Interviewer: Which surface of the target does this binder cover?

Designer: Mostly a face of beta strands and the neighbouring loops, where aromatic and aliphatic side chains lie among charged ones. The target is a TY-Chap central domain-containing protein from Propionibacterium sp. Every structure and outcome here is predicted, with no binding measurements involved.

Interviewer: The target sequence is MTEPQLNQDVVNKVQDMLLAIAQGVTLVQKGVFSVRNGSARAFVEVRTRDTFSWVRIAIPLLRGVPASPELADFVAHDDSYIFGHLYLDKWDDGTAVFFVHSLLADYLDEAELGHALGGMMGVADDLDDELKARFGGERFHEDD

The starting minibinder, of 82 residues, is SLVEFVEKLIDNVDFPDAKKFFKKVLKKLKKEGGDDDAKEFIKLLRKDHAKNPNKKNPEFFYVFKLFVDSVEDYLADELLSQ

This is the structural model for those sequences.
């Protein structure tokens, strides 16, 4: 009950798709992949519930953003993306801002995953700068 | 038990810096006698994460988020079962 359910066949399928459409694919934990494109970083997670599986794409944009009604209002009314939406997560050192999307794995192919992942990563490059300028916080970076 | 659950979560982590971090915090919890205290474990995780030099690394950040979410789900299930 408390242990994560994981369908390894779906994980293998998603991994094969990611390797076909992207470079810089790394396993960071069971069922979770990091996908790199330049400075952009997306996480692709296979989740399973009972008899179906889905893919969660999550792009962390900012950390340590001061909480504000203005940020919450912006996120609540922001409907400008073909794939994905902003999500606010509370942390001890402020708000983390994610760009997230979910896809049903049962019918997922390379084309749909490629459009969703690529589209979201392309948007994320501009989005983190724009959000930081308006709301503060820090962007993520790799060590040199 | 909490310790057994957490050890399975740690086994699933492939990012080495995160795996080492989680093992260290679990050891701290055990030394405090909190082997079944998920709330204290979450507190220790967040405290030590805030001090960790890798906290800006996106892989470390995301793996940490998933790990804490899993322990929070464990805590919620424990409370509902009481």
């Amino acid at each position: 009950m408390t242990e994560p359910q994981l369908n390894q066949d779906v994980v293998n399928k998603v991994q094969d798709m990611l390797l076909a459409i992207a470079q810089g694919v790394t396993l960071v934990q069971k069922g979770v992949f990091s996908v790199r494109n330049g400075s952009a970083r997306a996480f692709v997670e296979v989740r399973t519930r009972d008899t179906f599986s889905w893919v969660r794409i999550a792009i962390p944009l900012l950390r340590g953003v001061p909480a504000s009604p203005e940020l919450a209002d912006f996120v609540a009314h922001d409907d400008s993306y073909i794939f994905g939406h902003l999500y606010l997560d509370k942390w001890d050192d402020g708000t983390a801002v994610f760009f997230v999307h979910s896809l049903l794995a049962d019918y997922l192919d390379e084309a749909e995953l490629g459009h969703a992942l690529g589209g979201m990563m392309g948007v994320a490059d501009d989005l983190d700068d724009e959000l930081k300028a308006r709301f503060g916080g820090e962007r993520f970076h790799e060590d040199d | 038990s909490l310790v057994e659950f957490v050890e399975k979560l740690i086994d699933n982590v492939d990012f080495p810096d995160a795996k080492k971090f989680f093992k260290k915090v679990l050891k701290k919890l055990k030394k405090e006698g909190g082997d079944d205290d998920a709330k204290e474990f979450i507190k220790l995780l967040r405290k030590d994460h805030a001090k960790n030099p890798n906290k800006k690394n996106p892989e470390f950040f995301y793996v940490f988020k998933l790990f804490v979410d899993s322990v929070e789900d464990y805590l919620a299930d424990e409370l509902l079962s009481q």

The first trial makes binder mutations S1->G and D14->V. S1 has no lasting target contact, while loop residue D14 rests against target L27, V28 and Q29. Is stronger binding predicted?

Designer: No, predicted binding matches the start, which remains the parent sequence, meaning the best design so far. Valine keeps those contacts and a backbone hydrogen bond to target V28, so the charge seems dispensable.

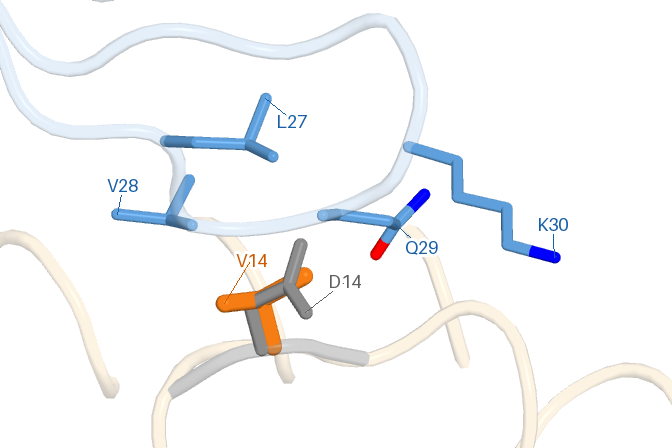
D14->V beside target L27, V28, Q29 and K30, with the old side chain gray, the new one orange and target residues blue. Here and below, any dashes link polar atoms that lie close in one sampled model; a bond that most other predictions lack is treated as absent in the text.

Interviewer: Y74->R and D77->T lie in helix 4, where Y74 is off the interface and D77 grazes target M1. Is this variant predicted to bind more strongly?

Designer: No, it appears comparable. T77 still grazes M1 and R74 finds no partner, so both are probably too peripheral to matter here.

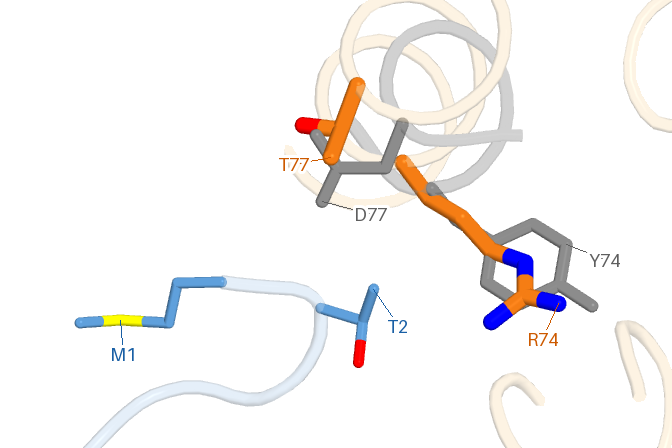
Y74->R and D77->T with target M1 and T2.

Interviewer: D14->V returns at the L27 to Q29 strand of the target, now with H49->Y in helix 3, where histidine leans on target W91. Verdict?

Designer: Beneficial in the prediction, and both mutations enter the parent sequence. Each residue keeps its partners. Since D14->V made no difference alongside S1->G, I suspect tyrosine's larger ring suits W91, though it is not tested alone.

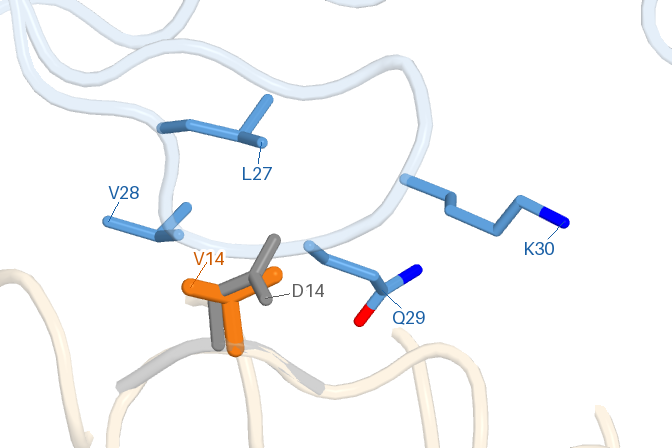
D14->V against target L27, V28, Q29 and K30.

Interviewer: Consider V14->G and F61->W. V14 lies along that same strand, and F61 in helix 4 nestles among target P60, W91, F98 and F140. Better binder, worse or equivalent?

Designer: A far worse binder, as modelled. Glycine keeps only the backbone bond, W61 trades target P60 for A96, and binder Y49 leaves W91. Lost packing, a floppier loop or an oversized ring could each contribute.

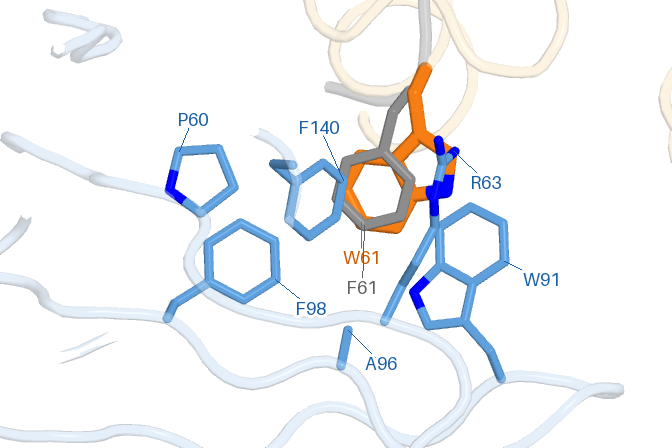
F61->W among target P60, W91, A96, F98 and F140.

Interviewer: Next come F15->H and D77->A. Loop residue F15 bonds to target V28 through its backbone, and D77 brushes target M1. How does this variant bind compared with the parent sequence?

Designer: It is predicted to bind more tightly, so both mutations are carried forward. H15 keeps the backbone bond, and A77 has no steady contact. Elsewhere, binder K56 gains packing and a backbone hydrogen bond with target H141, and binder K8 settles against target E3. The benefit may be indirect, and neither mutation can claim it alone.

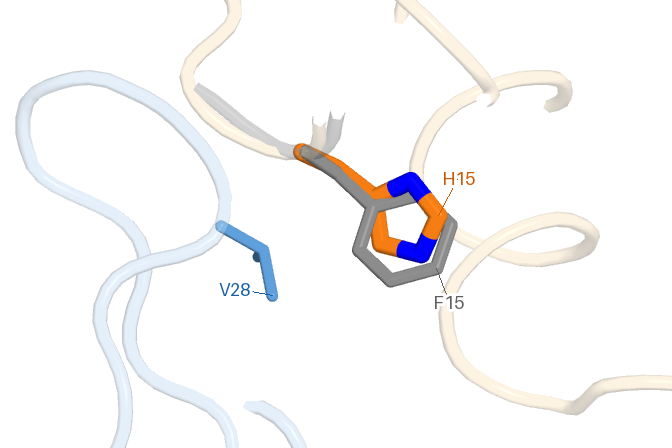
F15->H next to target V28.

Interviewer: Loop residue K56 touches target R63 and H141, while L66 in helix 4 meets target V32 and E45. Will the target be bound less tightly after K56->R and L66->F?

Designer: Yes, less tightly, by prediction. Yet R56 adds a salt bridge to target E138, and F66 also reaches target Q29. These gains don't explain the decline, though the bulkier side chains may fit less comfortably.

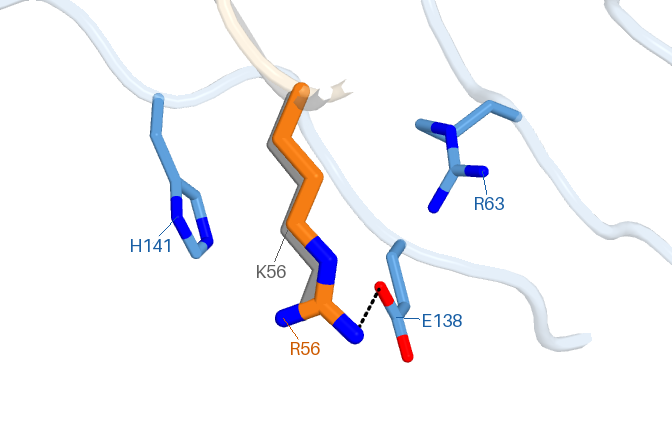
K56->R with target R63, E138 and H141.

Interviewer: V14->H changes the valine on the target strand, and F61->V replaces the ring among target P60, W91, A96, F98 and F140. Does stronger binding result?

Designer: No, computed binding weakens greatly. H14 keeps the strand contacts, but V61 reaches only W91, which binder Y49 no longer touches. The likeliest cause is that valine cannot fill this hydrophobic pocket, although H14 may share the blame.

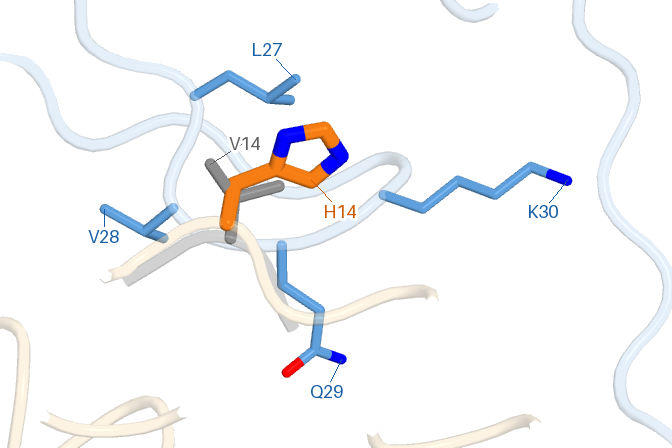
V14->H beside target L27, V28, Q29 and K30.

Interviewer: H15->Y alters the residue whose backbone pairs with target V28, and Y49->H restores histidine against target W91. Is this variant predicted to bind more strongly?

Designer: No, it appears to bind more weakly. Y15 adds packing against V28, and H49 still meets W91, so the contacts offer no clear cause. The result fits a preference for tyrosine at 49 without isolating it.

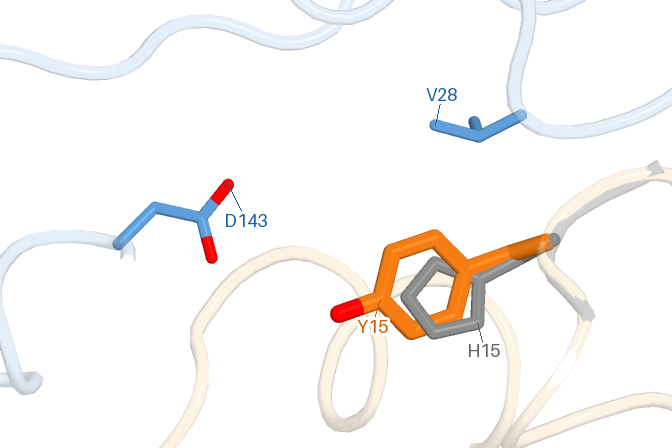
H15->Y with target V28 and D143.

Interviewer: What is the verdict on E4->K and K56->S? E4 in helix 1 has no regular partner, and K56 lies against target H141 and the similarly charged R63.

Designer: Neutral, as predicted. K4 stays off the interface. Serine gives up lysine's packing but keeps the backbone bond to H141 and hydrogen-bonds to R63 without charge repulsion, so gains and losses may cancel.

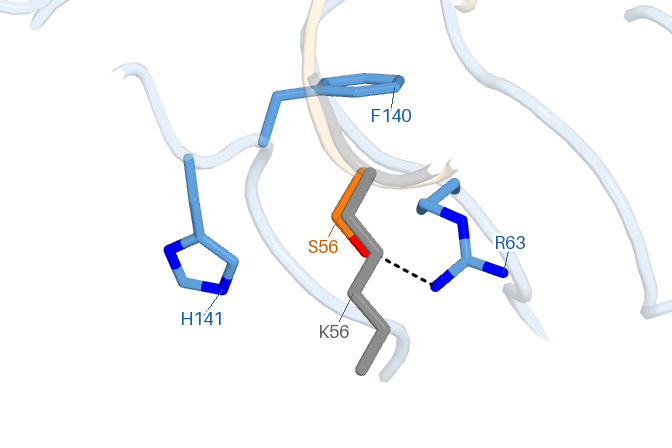
K56->S near target R63, F140 and H141.

Interviewer: Evaluate P58->T and F64->H, both in helix 4. P58 sits against target R41, F140 and E142, and F64 against target W91. Better, worse or equivalent?

Designer: Equivalent in the model. T58 touches target R41, F43 and F140 and hydrogen-bonds to E142 and the H141 backbone. H64 stays on W91, while binder Y49 loses it. The new bonds may only repay the cost of taking polar groups out of water.

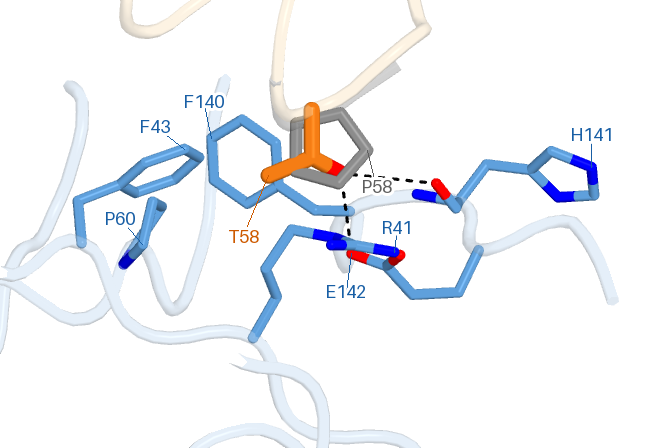
P58->T among target R41, F43, F140, H141 and E142.

Interviewer: In helix 1, F5 skims target T2, and N12 has packing and a backbone bond with target K30. How does binding compare after F5->W and N12->E?

Designer: The variant is expected to bind much as the parent sequence does. W5 has no stable contact, binder K8 loses its packing with target E3, and E12 keeps both K30 interactions. A backbone bond probably depends little on which of these side chains is present.

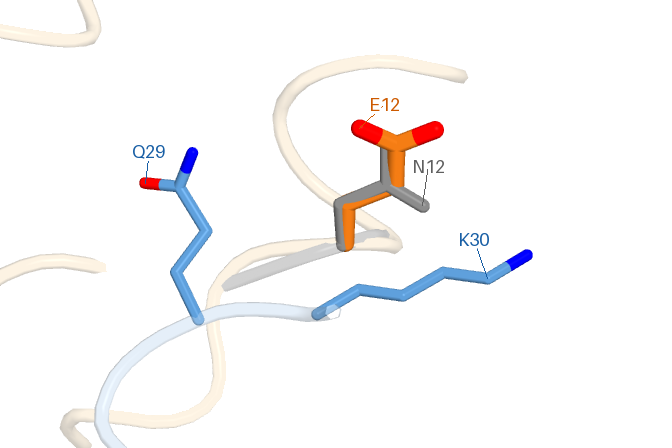
N12->E beside target Q29 and K30.

Interviewer: E4->K, away from the interface, now accompanies R46->H in helix 3, where arginine just reaches target D92. Will the target be bound less tightly?

Designer: No, about equally tightly, the prediction says. K4 finds no partner and H46 only brushes D92, suggesting that neither position contributes much.

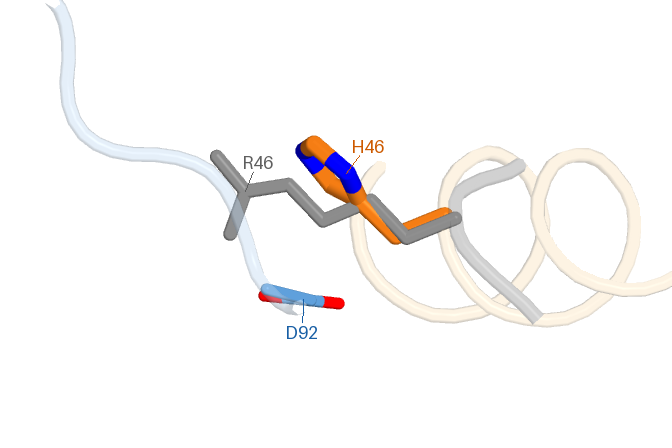
R46->H near target D92.

Interviewer: R46->L changes that same fringe residue, and Y62->R replaces a helix 4 ring lying on target F43, A58 and F98. Do they bring about stronger binding?

Designer: No, modelled binding weakens. L46 makes no lasting contact. R62 forms a salt bridge with target E45 but loses A58 and approaches the target's positive R47. Binder F61 and K65 also shed contacts. I infer that this patch prefers an aromatic ring to a positive charge.

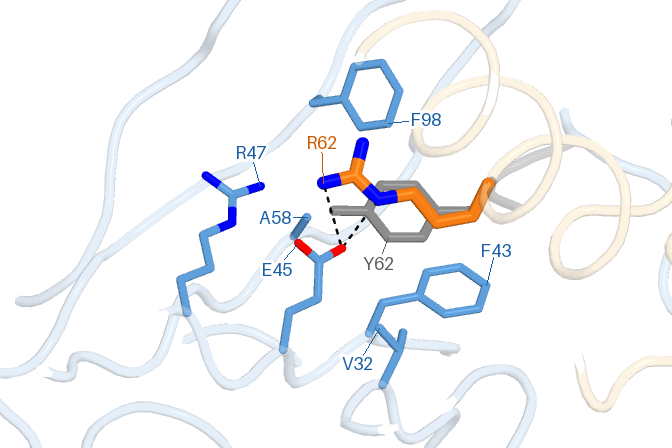
Y62->R among target F43, E45, R47, A58 and F98.

Interviewer: With E4->M and F5->L, the glutamate has no partner and the phenylalanine lightly touches target T2. Is the variant predicted to bind more strongly?

Designer: No, it appears comparable. M4 stays unengaged and L5 merely grazes target P4, so this end of helix 1 seems marginal.

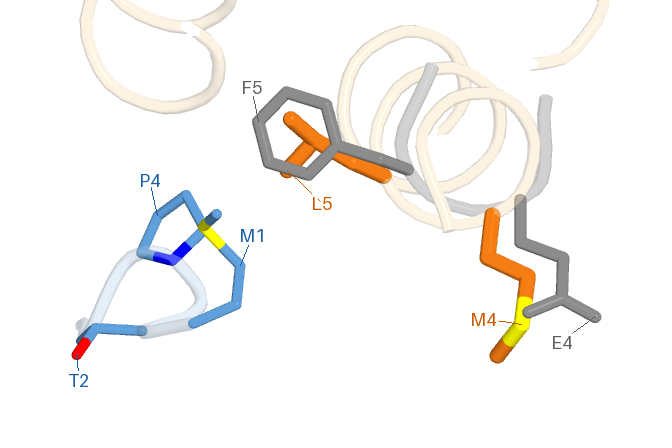
E4->M and F5->L with target M1, T2 and P4.

Interviewer: Your verdict on K56->R with P58->R? K56 contacts target R63 and H141, and P58 contacts target R41, F140 and E142.

Designer: Detrimental, by prediction. R56 loses the backbone bond and hardly reaches H141. R58 spreads over target R41, F43, P60 and F140, bonding to the P60 backbone. The loosened loop may be responsible. Both trials containing K56->R fare worse, but neither isolates it.

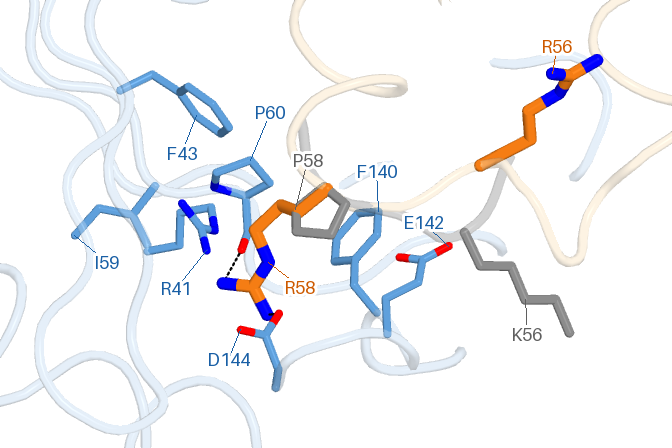
K56->R and P58->R with target R41, F43, P60, F140 and E142.

Interviewer: Evaluate S1->E, at the free tip, with V14->L, where valine lies on target L27, V28 and Q29. Better, worse or equivalent?

Designer: Equivalent, as computed. E1 has no steady partner, and leucine preserves the packing and backbone bond, so the site apparently has room for a longer side chain.

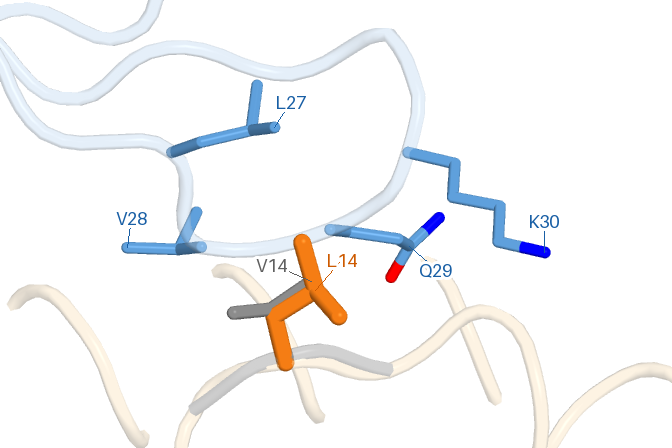
V14->L against target L27, V28, Q29 and K30.

Interviewer: F5->W again replaces the ring skimming target T2, and V14->I changes the valine on the strand. How does this variant bind?

Designer: About like the parent sequence, in the prediction. W5 is unengaged, and isoleucine reproduces valine's contacts, probably because both have similar branched shapes.

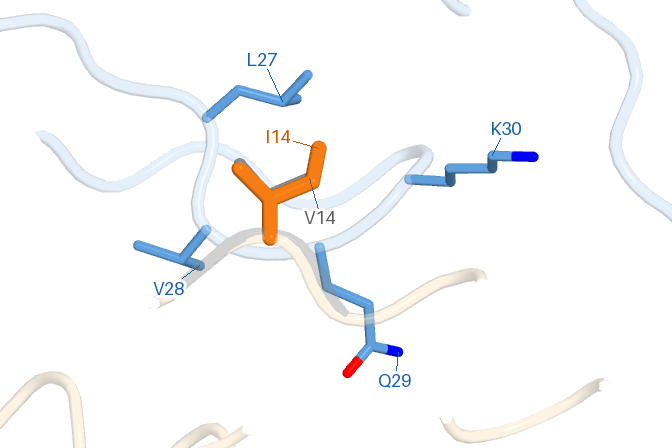
V14->I against target L27, V28, Q29 and K30.

Interviewer: Which design is best overall?

Designer: The one carrying D14->V, F15->H, H49->Y and D77->A. It is predicted to bind far better than the start, with a confidently modelled interface. Its sequence is SLVEFVEKLIDNVVHPDAKKFFKKVLKKLKKEGGDDDAKEFIKLLRKDYAKNPNKKNPEFFYVFKLFVDSVEDYLAAELLSQ

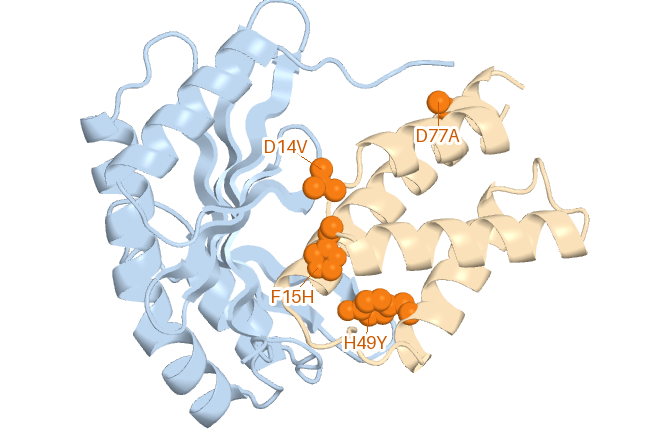
The whole final complex, with the target pale blue, the binder pale orange and side chains that differ from the start as orange spheres.

Interviewer: So what does this target want from a binder?

Designer: The predictions favor an aromatic centre on helix 4, with binder F61 among target P60, W91, A96, F98 and F140, and binder Y62 over target F43, A58 and F98. Tyrosine at binder 49 appears to suit W91. Around them, binder E59 and K65 form salt bridges with target R41 and D89, respectively, though no trial tests those pairs.

At the edges, they favor backbone hydrogen bonds from binder 12 to target K30, from 14 and 15 to V28, and from 56 to H141. Valine, leucine and isoleucine all serve at 14, histidine is retained at 15, and lysine or serine fits at 56. Binder positions 1, 4, 5 and 74 tolerate the changes tried.

Because mutations come in pairs, the cautions are inferences: avoid shrinking or enlarging F61, glycine at 14, phenylalanine at 66, and arginine at 56, 58 or 62. An extra salt bridge does not by itself ensure better predicted binding.